# A helical minibinder against a lysophospholipid acyltransferase family protein

The target is a lysophospholipid acyltransferase family protein from Gemmatimonadota, possibly a single domain of it. All structures and binding outcomes described here are computed, not measured.

Target sequence: MYQRLWAAGQPVVFVLWHGRLLSGTYQQRGNGLVALISQHRDGEYISQVVERWGFDTVRGSSTRGGASALRGLARAVRQGRSVVITPDGPQGPRERMKPGALLVAQMCGAPVIPVATGASRAWWVENRWDRFQIPKPFSRVRVAYGEPLHIPRGTDEAGLQLLAREVEARLGDLMAAVDAGS

Starting binder, 74 residues: SNKELLEFYAILKEFLSKKYPEGKKAKKKWKKYMKEDEEDDDDEDEEKKRKKYEKLAEKFLIKKIPKFMDFMAL

Modelled complex:
């Protein structure tokens, strides 16, 4: 599990679906994870909120595949920090993994950890691309962590696409597990 | 655990109330509910209180939180 990796001094790349971002942020509060925040003016506002929740931030101006944002996250990982990425965000399609998280992991030799979170009672914003989950105020938030996935440095684009499908499958299984435990 | 989730949301409500006028009303209602919950050990009304404040919070939280979180973890 990721705690053993951290005890050994190994930073990781957490991935979770964008629709579970709020429960994920709750579950990982206070752990000093690094999140990517948009350079949009409203991004400064959320940076303050997530810092109060115990995250650090990197600001980026591109979509998930942008080279500058990827380098910022990779630098954080090389400095010993774990990062969190929603690989289907910010615009989806829902539960389709884009390559940015795997590229960061590959560049840094850091494992990818799939994460699913879910609330026992929730509102669901059904008319959003991500079917965003909002935990109700008197619910329990559950979490499930997957086995670490290592990305060999020699993995080419086709190999990364295959690994992305594997991560998608693992995230689906983890989500089913946390939702069933509700 | 319930207290921790409410505290998590209290930080979010504080910042959202600065950006949206209806957030001030939601913040005030949340503050009142949290005070009543801490003082009330009688469980026969607990579910009614939770449903009341969940109903009041639903419009604000559902409408604003996902858009707010879209700027994070890109």
């Amino acid at each position: 599990m990721y705690q053993r990796l951290w005890a050994a001094g190994q930073p990781v790349v957490f991935v979770l679906w964008h629709g579970r971002l709020l429960s994920g942020t709750y579950q990982q509060r206070g752990n000093g994870l690094v999140a990517l925040i948009s350079q949009h003016r409203d991004g400064e506002y959320i940076s303050q909120v997530v810092e109060r929740w115990g995250f650090d931030t990197v600001r980026g101006s591109s979509t998930r595949g942008g080279a500058s944002a990827l380098r910022g996250l990779a630098r954080a990982v090389r400095q010993g920090r774990s990062v969190v990425i929603t690989p289907d965000g910010p615009q989806g399609p829902r539960e389709r993994m884009k390559p940015g998280a795997l590229l960061v992991a590959q560049m840094c030799g850091a494992p990818v950890i799939p994460v699913a979170t879910g609330a026992s009672r929730a509102w669901w914003v059904e008319n959003r691309w991500d079917r965003f989950q909002i935990p109700k105020p008197f619910s329990r938030v559950r979490v499930a962590y997957g086995e670490p996935l290592h990305i060999p440095r020699g993995t080419d684009e086709a190999g990364l696409q295959l690994l992305a499908r594997e991560v998608e499958a693992r995230l689906g299984d983890l989500m089913a597990a946390v939702d069933a435990g509700s | 655990s319930n207290k921790e989730l409410l505290e998590f949301y209290a930080i979010l409500k504080e910042f959202l109330s600065k950006k949206y006028p209806e957030g001030k009303k939601a913040k005030k209602k949340w503050k009142k509910y949290m005070k009543e919950d801490e003082e009330d050990d009688d469980d026969e009304d607990e579910e009614k209180k939770r449903k009341k404040y969940e109903k009041l919070a639903e419009k604000f939280l559902i409408k604003k939180i996902p858009k707010f979180m879209d700027f994070m973890a890109l």

The binder meets the target with its first and third helices. From helix 1, F8 rests against target L22, T25, Y26 and W53, while E4, E14 and K19 form salt bridges with target R29, R52 and D42, respectively. Helix 3 crosses target W123 and brings binder M69 and M72 against target L21. Binder F71 and A73 make backbone hydrogen bonds to a target strand at S38 and L36.

Each step modifies the template, meaning the best design so far.

## I62V/I65L/F71H

Predicted affinity is essentially unchanged, so the starting design remains the template. The shorter V62 keeps target W123 but gives up V125 and I134, and L65 touches target L22 as isoleucine does. H71 preserves the backbone pairing with target S38 and replaces packing on that serine with another hydrogen bond. Small gains and losses may cancel.

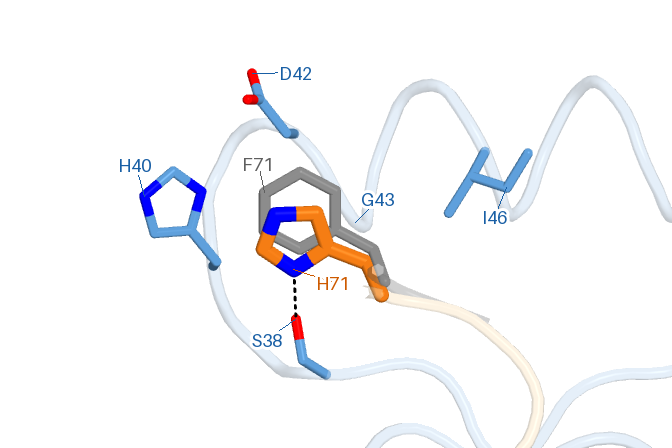
F71H beside target S38, H40 and D42, with the old side chain gray, the new one orange and target residues blue. In every panel, a dashed line is a polar contact in that particular model; the text counts only contacts that most of the models share.

## K19E

The modelled interaction gets much weaker, and the substitution is dropped. Binder K19 pairs with target D42 and lies against Y45, whereas the variant cannot be placed reliably. Glutamate probably turns an attraction into a repulsion between carboxylates.

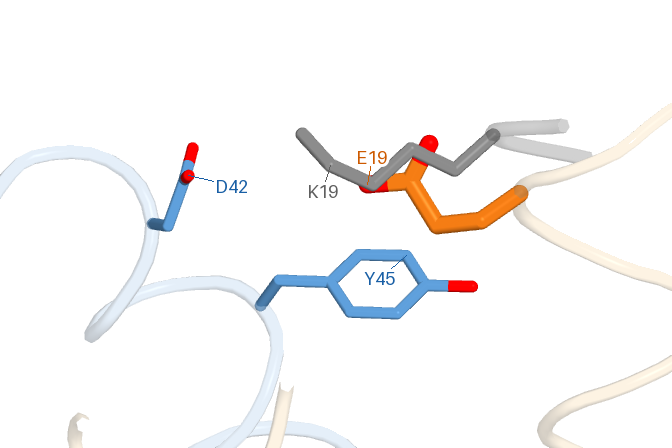
K19E with target D42 and Y45.

## M69F/F71D/M72L

The calculation finds little difference, and the template stands. F69 keeps methionine's hydrophobic partners and adds target I46; L72 trades target T25 and V50 for I46. D71 retains the backbone pairing and hydrogen-bonds to target S38 and H40, a benefit perhaps offset by the like charge of nearby D42.

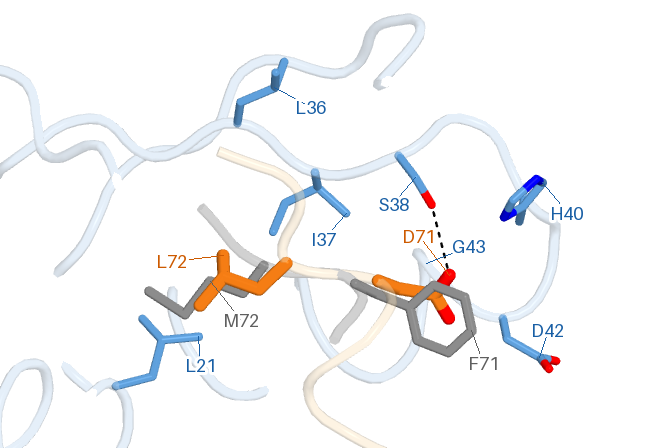
F71D and M72L near target L21, I37, S38, H40 and D42.

## L5F

This variant is inferior by the score and is set aside. The ring on helix 1 keeps leucine's contacts with target Y26 and P137 and also reaches P135 and K136. Elsewhere, despite some gains, binder E4, L6 and I65 lose packing, suggesting that the added bulk disturbs the binder's seating.

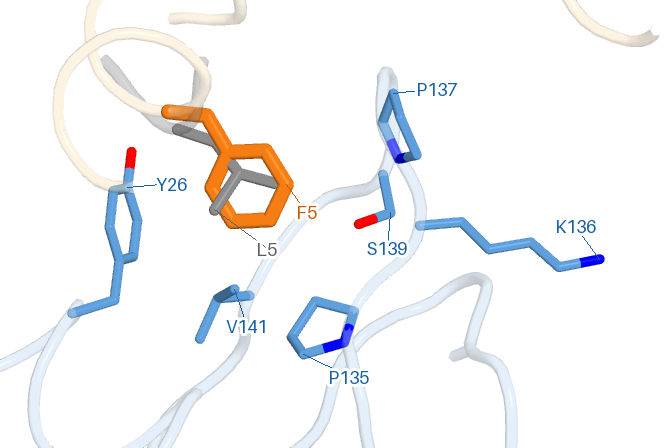
L5F among target Y26, P135, K136 and P137.

## L5Y/F71L

Predicted affinity falls, and neither substitution is kept. Y5 packs against target P135 instead of Y26 and P137, though it makes a backbone hydrogen bond with Y26. L71 retains phenylalanine's contacts and adds target I46. As with L5F, binder L6 loses target F138, which casts suspicion on the ring at position 5 without isolating it.

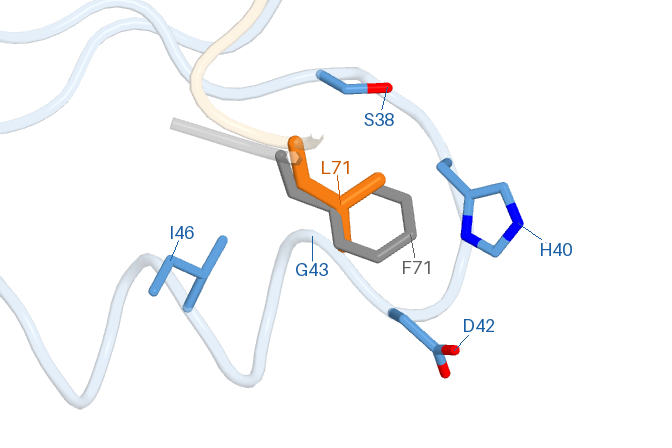
F71L beside target S38, H40, D42 and I46.

## L16H/E54F

The pair is disfavored by the calculation and discarded. H16 lacks leucine's backbone hydrogen bond with target Y45. On helix 3, F54 touches only target P137, surrendering glutamate's salt bridge to R121 and its packing against W123 and K136. Either substitution could be responsible.

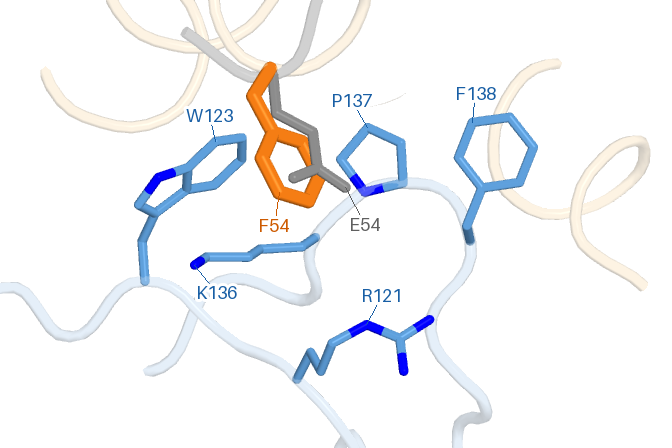
E54F near target R121, W123, K136 and P137.

## N2E/R50M/D70N

Predicted affinity falls sharply, leaving the template in place. In the template, N2 and R50 contact target F138, and D70 pairs with target R128. The variant has no dependable bound arrangement. Loss of the salt bridge is a plausible cause, but it cannot be separated from the other changes.

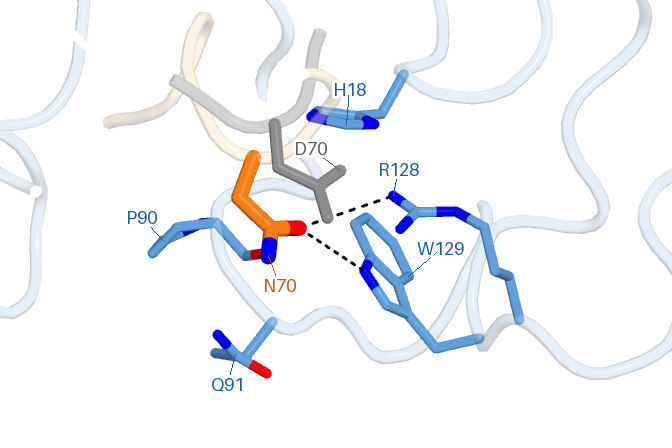
D70N with target H18, R128 and W129.

## F15I/A57G/I62V

The modelled interaction gets stronger, and this variant becomes the template. On helix 1, I15 keeps packing against target Y45, Q48 and V49 but loses R52 and a backbone hydrogen bond with Y45. G57, like alanine, only grazes target W123, and V62 gives up target V125.

Meanwhile binder L12, K49 and R50 gain contacts with target V49, F138 and R121, respectively. Smaller side chains may let the helices settle more comfortably, although no single substitution can take the credit.

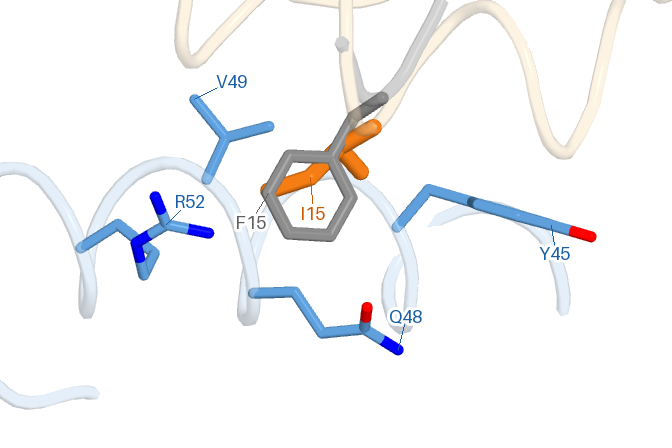
F15I against target Y45, Q48, V49 and R52.

## F8M/M69Y

This pair is far inferior by the score and is rejected. M8 loses target T25 and the backbone hydrogen bond with W53. Y69 leaves target L21, L22 and I46, touching only F132 and I134. Binder Y9 and I65 also lose target L22. Since phenylalanine at position 69 is tolerated in an earlier combination, tyrosine's hydroxyl may be poorly suited to this nonpolar patch, though removing the F8 ring could matter as much.

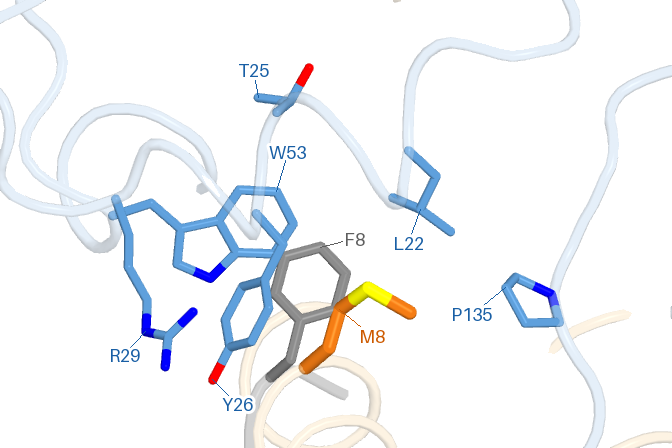
F8M among target L22, T25, Y26 and W53.

## I15F/K19N/K67Q

The calculation strongly disfavors this combination, and the template is retained. No reliable complex emerges. I15F restores a residue compatible with the starting interface, and K67 only brushes target R128. The likeliest cause is therefore K19N, which, like K19E, removes the positive partner of target D42.

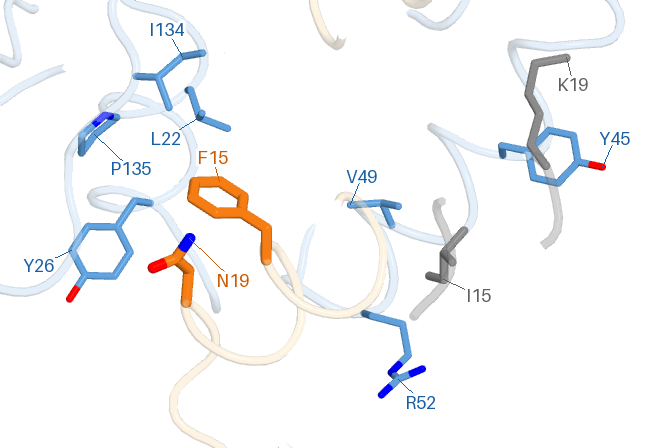
I15F and K19N, with the variant overlaid on the template's pose, near target Y45, V49 and R52.

## A10S/K13F

Predicted affinity rises, and both substitutions enter the template. Neither helix 1 position has a persistent target contact before or after. Binder I11 gains target V49, while K19 loses its packing against target D42 but keeps the salt bridge. These shifts do not clearly explain the gain.

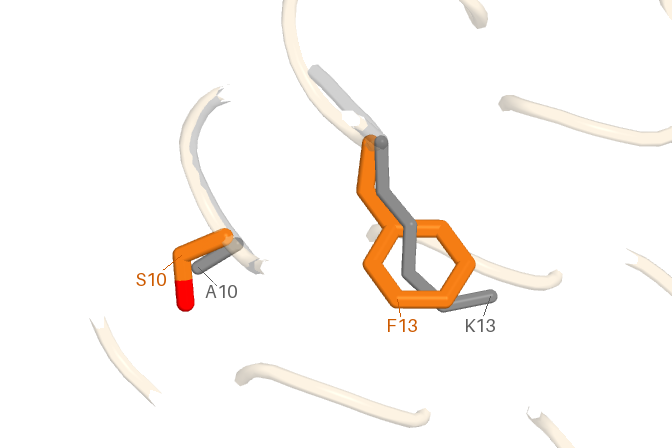
A10S and K13F, with no target residue near enough to draw.

## K48E

By the score, this variant is about level with the template and is not adopted. Neither side chain at this helix 3 position engages the target, which may explain why the charge reversal is tolerated. Binder P66 loses target V125 without evident cost.

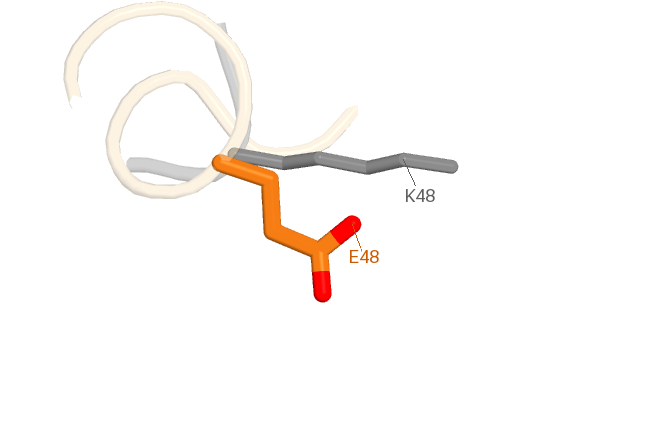
K48E, with no target residue within drawing range.

## E4Q/E14Q

The modelled interaction holds about steady, so the template keeps its glutamates. Salt bridges to target R29 and R52 become hydrogen bonds to the same arginines. Q4 also touches target Y26, and binder D70 gains a hydrogen bond to target H18. Neutral polar partners appear sufficient for these arginines.

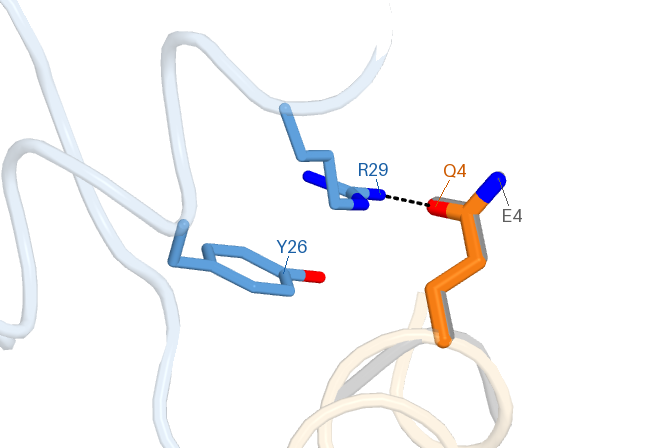
E4Q beside target Y26 and R29.

## A26V

The substitution is favored by the calculation and carried forward. Position 26, on helix 2, makes no lasting target contact as either residue. On helix 3, E54 gains target K136, E58 hydrogen-bonds to target W123 and L61 packs against that ring, while binder I11, V62 and I65 lose some packing. Valine may act indirectly by adjusting how the helices fit together.

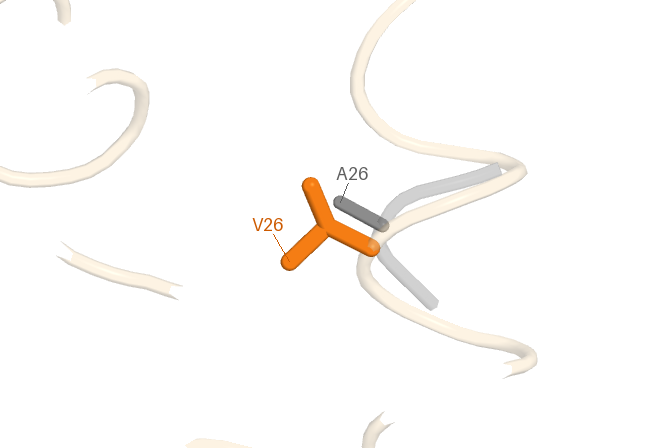
A26V, with no target residue close enough to show.

## L74I

Predicted affinity scarcely moves, and leucine stays. At the binder's C-terminus, isoleucine keeps target L36 but loses S62, suggesting that the latter contact contributes little.

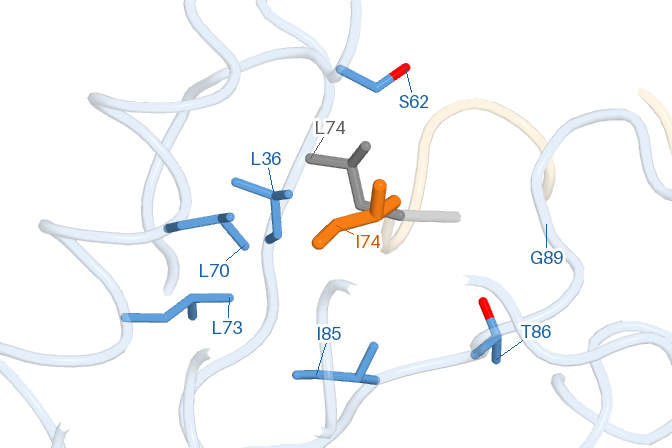
L74I near target L36, S62 and I85.

## The resulting design

The best design carries A10S/K13F/F15I/A26V/A57G/I62V. By the score it is far superior to the starting design, and its interface is predicted with confidence.

Final sequence: SNKELLEFYSILFEILSKKYPEGKKVKKKWKKYMKEDEEDDDDEDEEKKRKKYEKLGEKFLVKKIPKFMDFMAL

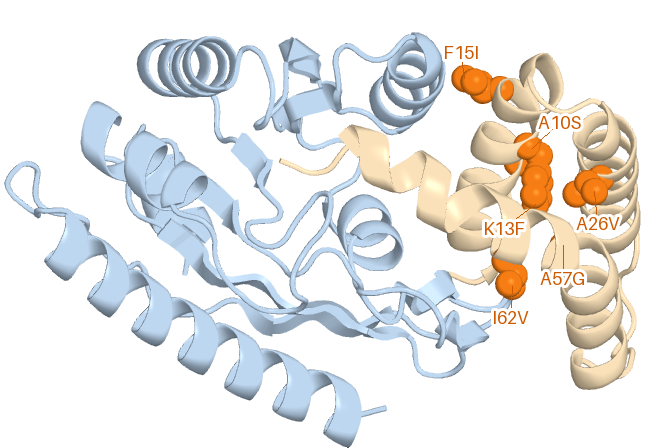
The final complex, with the target pale blue, the binder pale orange and side chains that differ from the start as orange spheres.

## What the target asks of a binder

The predictions favor a hydrophobic center, with binder F8, L12, M69 and M72 covering the patch around target L21, L22 and W53. Beside it, position 71 pairs through its backbone with target S38 in every side-chain variant tried. Compact residues at positions 15, 57 and 62 are favored as a group. So are S10 with F13, and V26, although these lie outside the contact surface.

Among charges, the clearest predicted preference is for binder K19 opposite target D42. Keeping binder E54 and D70 opposite target R121 and R128 also appears prudent, though that evidence comes from combined substitutions. Positions 4 and 14 accept neutral hydrogen-bonding side chains.

The calculations argue against an aromatic ring in place of binder L5, against F8M combined with M69Y, and against removing the positive charge at position 19.